Target, a transcription factor CBF/NF-Y/archaeal histone domain-containing protein from Thermoproteaceae (possibly a single domain of it): MFLDLGRNYFVELKNRFKALSWSSLVMPEIPLAPVDRIFKKAGAERVGEDAVQALRDILESIAYDLANRSIEMSKHANRKTITAEDVRAVVRIIRCVPLSV

Starting binder, a 124-residue nanobody: QVQLVESGGGLVQPGGSLRLSCAASGFPIRYYNMAWFRQAPGKEREGVSWLNNLASTTTYVDSVKDRFTISRHNANNTVYLQMNMLKPEDTAIYYCAAQSVLQTSRGAESYDYWGQGTQVTVSS

Predicted starting complex, target first:
């Protein structure tokens, strides 16, 4: 696995820099427990930790992309505050774009 | 300000190895699919390798399969291309690129950010 060494190093860095704002730039934002609960609500009886981590990472990547697109929507409207309508407009635009993972 | 900067290129003899680095700033690569492209003199830019955001799926153009390895180190915001058993036909400018996970194409048009390129020359 090309990232196995990096993942171990990443965990060590995470533990050493939790108190620093630097860690927020490189660390995951979504906790695993809520993602596990979503699997369970959808009907899963058992969920592997690797599956929960994979879904968390996919969700974060999608959220980051949608956030960037929403920022562009607000800038186009000469606003500094992103609104729910910006997010909904972005979602309407991407409904024809398949996920690439 | 988003930036991708390639390094590690150079002159190498056939059969040699190089490791290219692509340092990203202004965005976290962990949210992107990452790829390497190359362009030889007088030819069109071609995809070399692609790695999804989870680092679980890779693709390679047939001519480099089993010789090149793409990898990512998200903590350092860097992507690598390990190039082994280099051949004269690998001579090109190599570009790093970042693609949103909401894209299905691996062609050049689907990439949001590009590096400036680093020259790799393989000659005896």

The target site comprised helical residues from Trp22 to Val26 and from Asp57 to Glu72, together with Ile94 and the loops Met27–Glu29 and Val97–Ser100. Residues were numbered sequentially along each chain, without an antibody numbering scheme. All structures and outcomes were predicted computationally, and none was checked by experiment. Each candidate was compared with the baseline, the best design up to that point.

## Candidate 1: Phe27Leu

Phe27Leu, in CDR1, raised predicted affinity. The starting nanobody had no reliable placement on the target, whereas this candidate adopted a defined pose. Leu27 itself only grazed target Leu25, so its contacts did not explain the gain; the smaller side chain may have helped CDR1 settle. This candidate became the baseline.

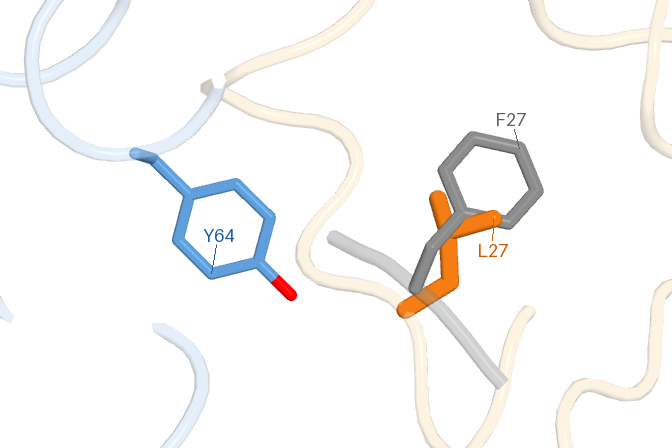
Phe27Leu near target Tyr64, with the old side chain in gray, the new one in orange and the target in blue. Each close-up shows one of several predicted models, with close polar atoms joined by dashes; only those that persist from model to model count as bonds in the text.

## Candidate 2: Arg30Leu

Predicted affinity fell sharply with Arg30Leu in CDR1. Arg30 had formed a salt bridge with target Asp57, hydrogen-bonded to the Val26 backbone and packed against Val26 and Pro28, while its own backbone bonded to Ser61. Leucine could offer packing but neither polar side-chain interaction, which probably explained why no dependable pose remained.

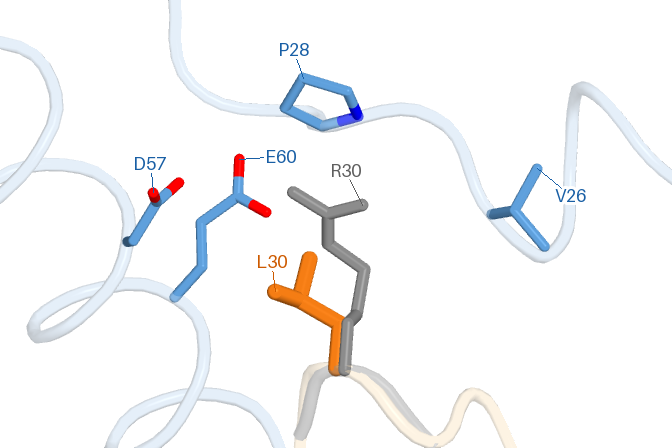
Arg30Leu overlaid on the baseline pose, with target Val26, Pro28, Asp57 and Glu60.

## Candidate 3: Tyr111Phe

The CDR3 change Tyr111Phe ranked worse. Tyr111 had no persistent contact with the target, yet removing its hydroxyl left the placement uncertain. A role in supporting the loop was possible, but the contacts gave no explanation.

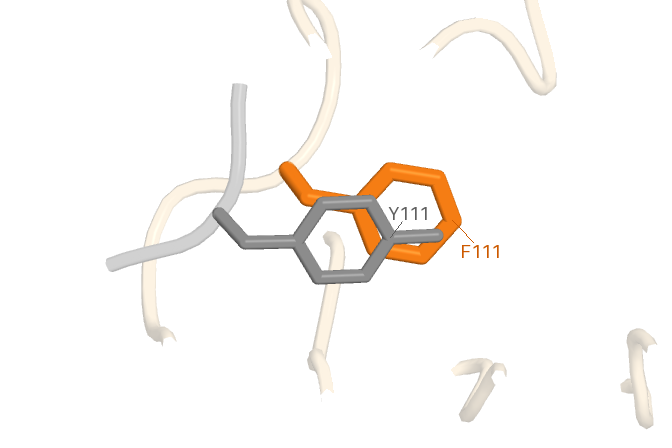
Tyr111Phe, with no target residue close enough to be drawn.

## Candidate 4: Asn53Glu

Asn53Glu, in CDR2, greatly decreased predicted affinity. Asn53 had hydrogen-bonded to target Ser61, and the candidate could not be placed reliably. Glutamate is longer, lacks the amide's hydrogen-bond donor and probably brought unwelcome negative charge toward a helix bearing Asp57, Glu60 and Asp65.

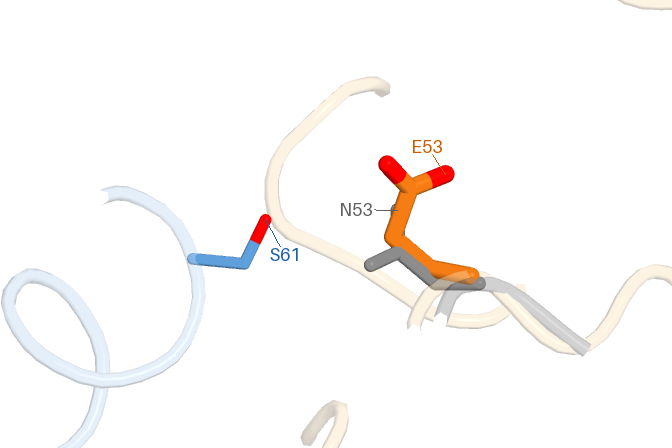
Asn53Glu beside target Ser61.

## Candidate 5: Tyr32Arg

With Tyr32Arg in CDR1, the design ranked far worse. Tyr32 had packed against target Tyr64 and hydrogen-bonded to Asn68. The pose became uncertain with arginine, suggesting that a flexible, charged chain was a poor substitute for the aromatic ring.

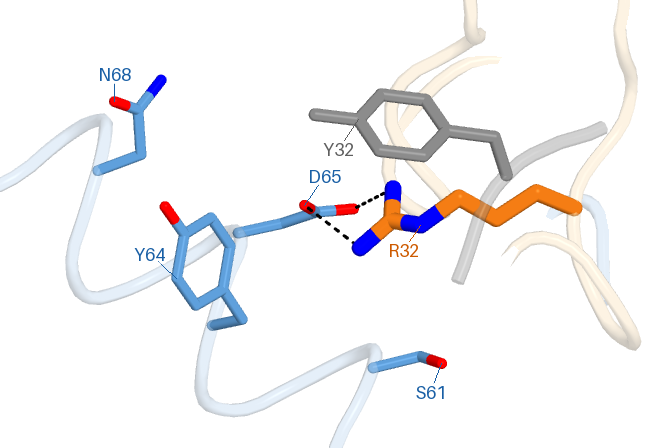
Tyr32Arg with target Ser61, Tyr64, Asp65 and Asn68.

## Candidate 6: Asn52Pro

Predicted affinity decreased with Asn52Pro in CDR2. Asn52 had only brushed target Ser100, and proline made no lasting contact. Elsewhere, binder Leu54 lost its packing on target Ile62, and binder Ser100 lost its hydrogen bond to target Arg69. Proline's rigid backbone may have distorted CDR2 and disturbed these contacts indirectly.

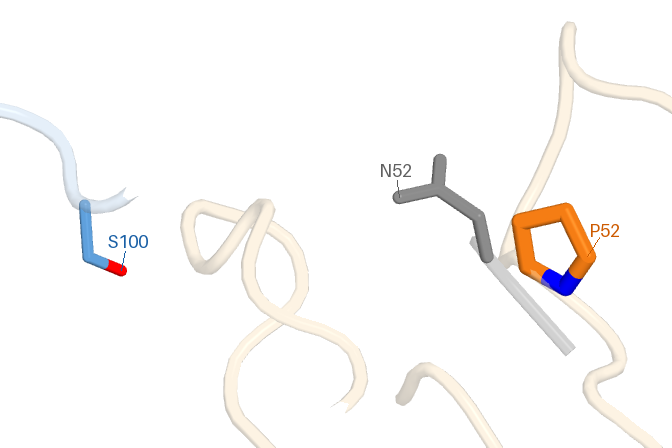
Asn52Pro near target Ser100.

## Candidate 7: Leu54Glu

Leu54Glu, also in CDR2, lowered predicted affinity. Leu54 had rested on target Ile58 and Ile62, and no convincing pose emerged with glutamate. A carboxylate is costly to bury and was probably ill suited to this hydrophobic patch.

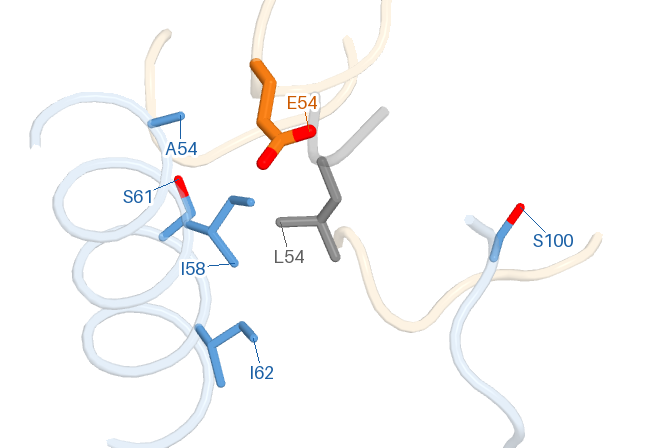
Leu54Glu overlaid on the baseline pose, with target Ala54, Ile58, Ser61, Ile62 and Ser100.

## Candidate 8: Arg30Tyr

The CDR1 change Arg30Tyr ranked much worse. The candidate had no reliable pose. Tyrosine could in principle pack and donate a hydrogen bond, but it could not replace the salt bridge to target Asp57. Together with the leucine result, this suggested a need for arginine's charge and reach.

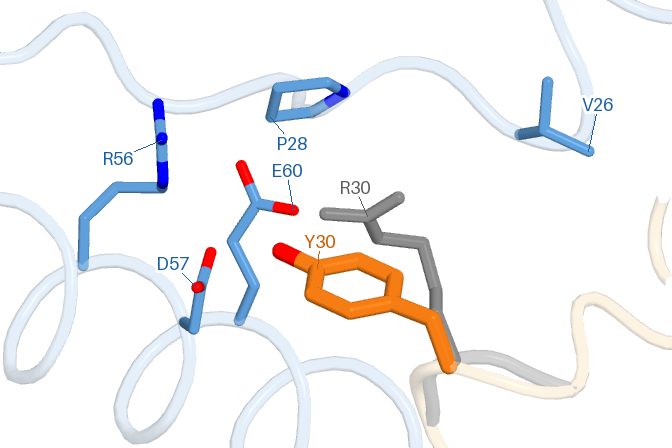
Arg30Tyr overlaid on the baseline pose, with target Val26, Pro28, Arg56, Asp57 and Glu60.

## Candidate 9: Val101Arg

Predicted affinity fell steeply with Val101Arg in CDR3. Val101 had packed against target Ser61, and the pose became uncertain after the change. Although acidic target residues lay nearby, arginine was probably too large for a position so close to the helix.

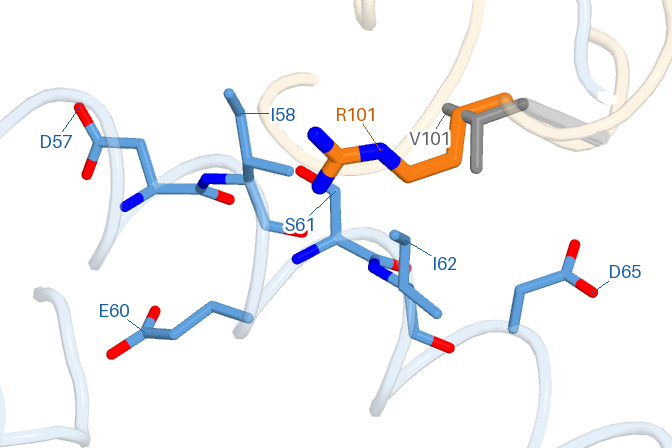
Val101Arg overlaid on the baseline pose, with target Asp57, Ile58, Glu60, Ser61, Ile62 and Asp65.

## Candidate 10: Asn52Gln

Asn52Gln, in CDR2, left predicted affinity essentially unchanged, and the baseline was retained. The marginal contact with target Ser100 disappeared at no evident cost. This supported the inference that proline's penalty at this position had come from its effect on the backbone.

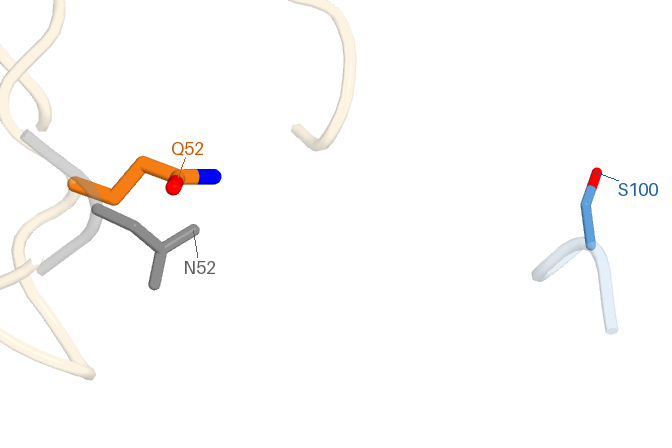
Asn52Gln near target Ser100.

## Candidate 11: Tyr31Glu

Tyr31Glu in CDR1 caused a large decrease in predicted affinity. Tyr31 had hydrogen-bonded to target Glu60 and packed against Glu60, Ser61 and Tyr64. Glutamate removed that broad aromatic surface and was likely repelled by Glu60, consistent with the absence of a dependable pose.

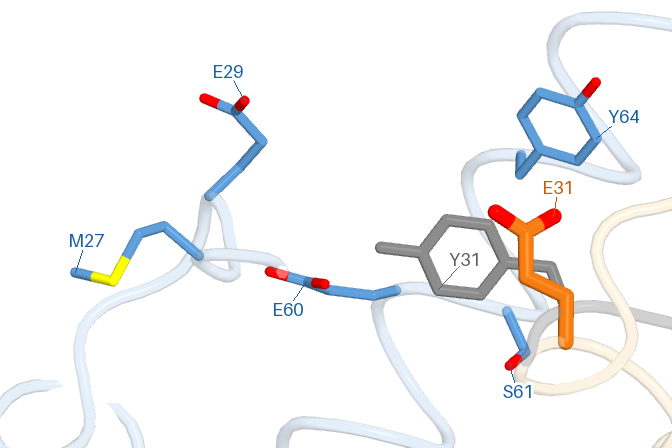
Tyr31Glu with target Met27, Glu29, Glu60, Ser61 and Tyr64.

## Candidate 12: Ser100Arg and Val101Thr

Predicted affinity rose when Ser100Arg and Val101Thr were made together in CDR3. Binder Ser100 had hydrogen-bonded to target Asp65 and Arg69. Arg100 instead formed a salt bridge with target Glu72 and a hydrogen bond to Asn68, and it packed against Arg69 despite their like charges. Thr101, similar in size to valine, kept the packing on target Ser61 and added both packing and a backbone hydrogen bond to Asp65.

Binder Leu102 also gained a backbone bond to target Asp65 and packing on Leu66. These gains apparently outweighed the loss of two CDR1 hydrogen bonds, from the Arg30 backbone to target Ser61 and from Tyr32 to target Asn68. Neither change was tested alone, so the credit could not be divided. Both were carried into the new baseline.

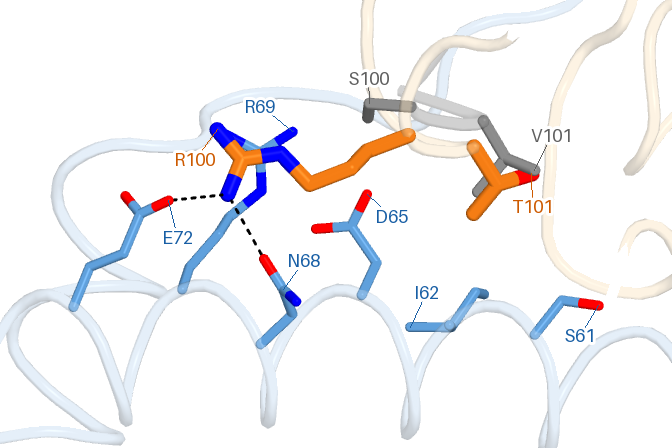
Ser100Arg and Val101Thr with target Ser61, Ile62, Asp65, Asn68, Arg69 and Glu72.

## Candidate 13: Thr59Ile

Thr59Ile, in CDR2, ranked far worse. Thr59 had grazed target Val101, whereas isoleucine made no stable contact, and the pose shifted. Binder Leu54 lost target Ile62 and gained packing on Asp57, while binder Thr57 and Leu102 gained hydrogen bonds to target Val101 and Arg69, respectively. CDR1 lost the Arg30 salt bridge to target Asp57 and the Tyr31 packing on target Ser61. The new contacts apparently did not compensate, though the cause of the shift was unclear.

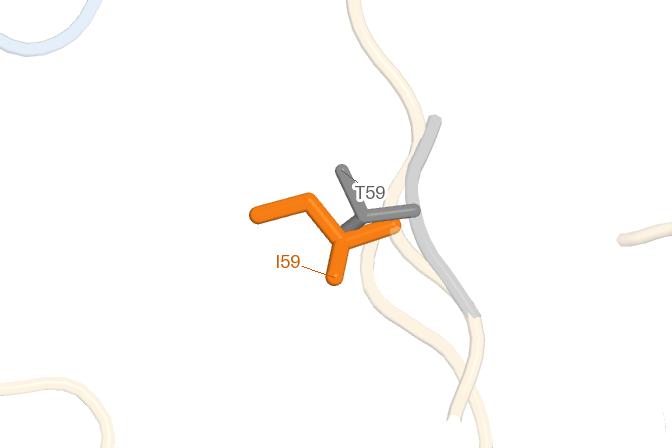
Thr59Ile with the baseline binder overlaid on the new pose and no target residue close enough to be drawn.

## Candidate 14: Thr59Tyr and Arg100Lys

Combining Thr59Tyr in CDR2 with Arg100Lys in CDR3 sharply decreased predicted affinity. No reliable placement was found. Lysine kept the positive charge but may have been less able than arginine to engage target Asn68 and Glu72 at once. However, position 59 had already proved sensitive, so either change could have been responsible.

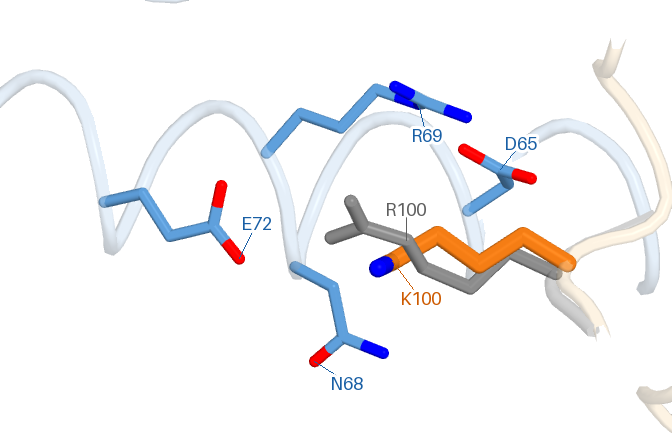
Arg100Lys with target Asp65, Asn68, Arg69 and Glu72.

## Candidate 15: Leu54His and Thr104Ala

Predicted affinity fell markedly with Leu54His in CDR2 and Thr104Ala in CDR3. Leu54 had packed against target Ile58, Ile62 and Val97, but histidine only skimmed Ile58 and Ser61. Alanine likewise retained little of the Thr104 packing on target Pro98. Reduced nonpolar contact was a plausible cause, although the two effects could not be separated.

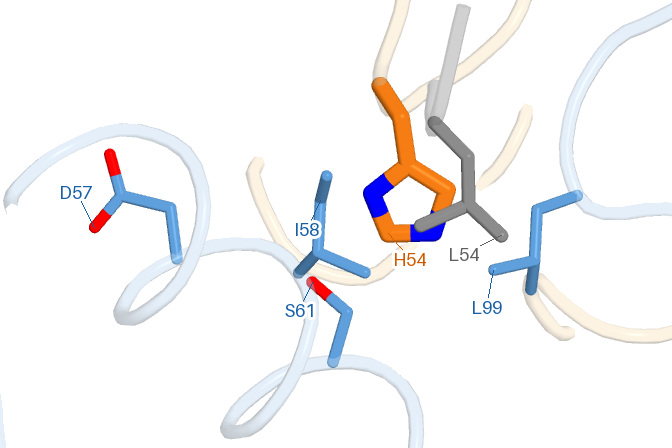
Leu54His with the baseline binder overlaid on the new pose, showing target Asp57, Ile58, Ser61 and Leu99.

## Candidate 16: Ser56Gly

Ser56Gly, in CDR2, increased predicted affinity. Neither residue contacted the target consistently, and a salt bridge between binder Arg30 and target Glu60 was lost, so the contacts did not account for the gain. Glycine may have eased the CDR2 turn. The change was kept.

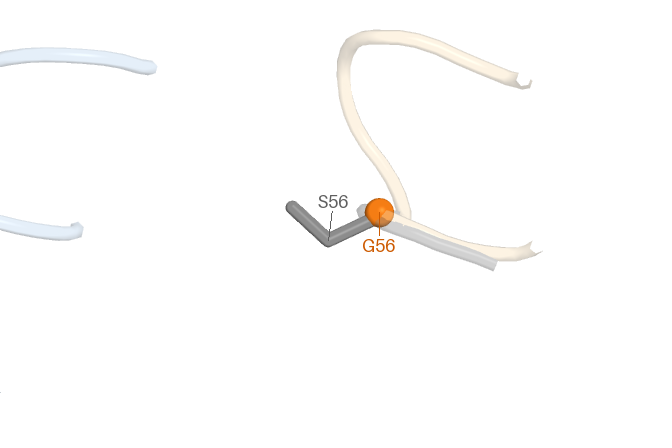
Ser56Gly, with no target residue close enough to be drawn.

## Final design and target preferences

Candidate 16 was the best design overall, carrying Phe27Leu, Ser56Gly, Ser100Arg and Val101Thr. It ranked far better than the starting nanobody, although its predicted interface was only moderately confident.

Final sequence: QVQLVESGGGLVQPGGSLRLSCAASGLPIRYYNMAWFRQAPGKEREGVSWLNNLAGTTTYVDSVKDRFTISRHNANNTVYLQMNMLKPEDTAIYYCAAQRTLQTSRGAESYDYWGQGTQVTVSS

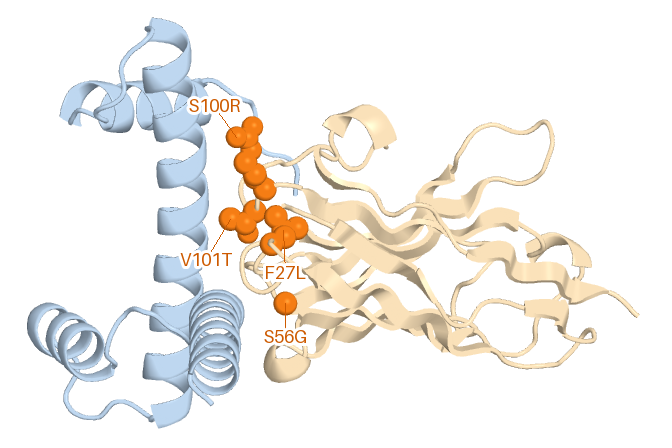
The final complex, with the target in pale blue, the binder in pale orange and side chains differing from the start as orange spheres.

The predictions favored a binder that engaged the target's Asp57–Glu72 helix with all three CDRs. In CDR1, they favored arginine at position 30, reaching target Asp57 and the Val26 backbone, and tyrosines at 31 and 32, packing around target Tyr64. In CDR2, they favored a neutral hydrogen-bonding residue at 53 for target Ser61 and a hydrophobic one at 54 for Ile58 and Ile62. In CDR3, the preferred combination was Arg100 facing target Glu72 and a compact Thr101 against Ser61 and Asp65, with Leu102 packing on target Leu66. Binder Pro28 and framework Asn77 added packing on target Leu25/Tyr64 and Trp22, respectively, but were never varied.

Among residues making little or no contact, the predictions favored Leu27, Gly56 and retention of Thr59 and Tyr111. They disfavored glutamate at binder positions 31, 53 and 54, uncharged replacements for Arg30, proline at 52, and arginine at 32 or 101, where an aromatic ring and a small side chain, respectively, appeared to fit better.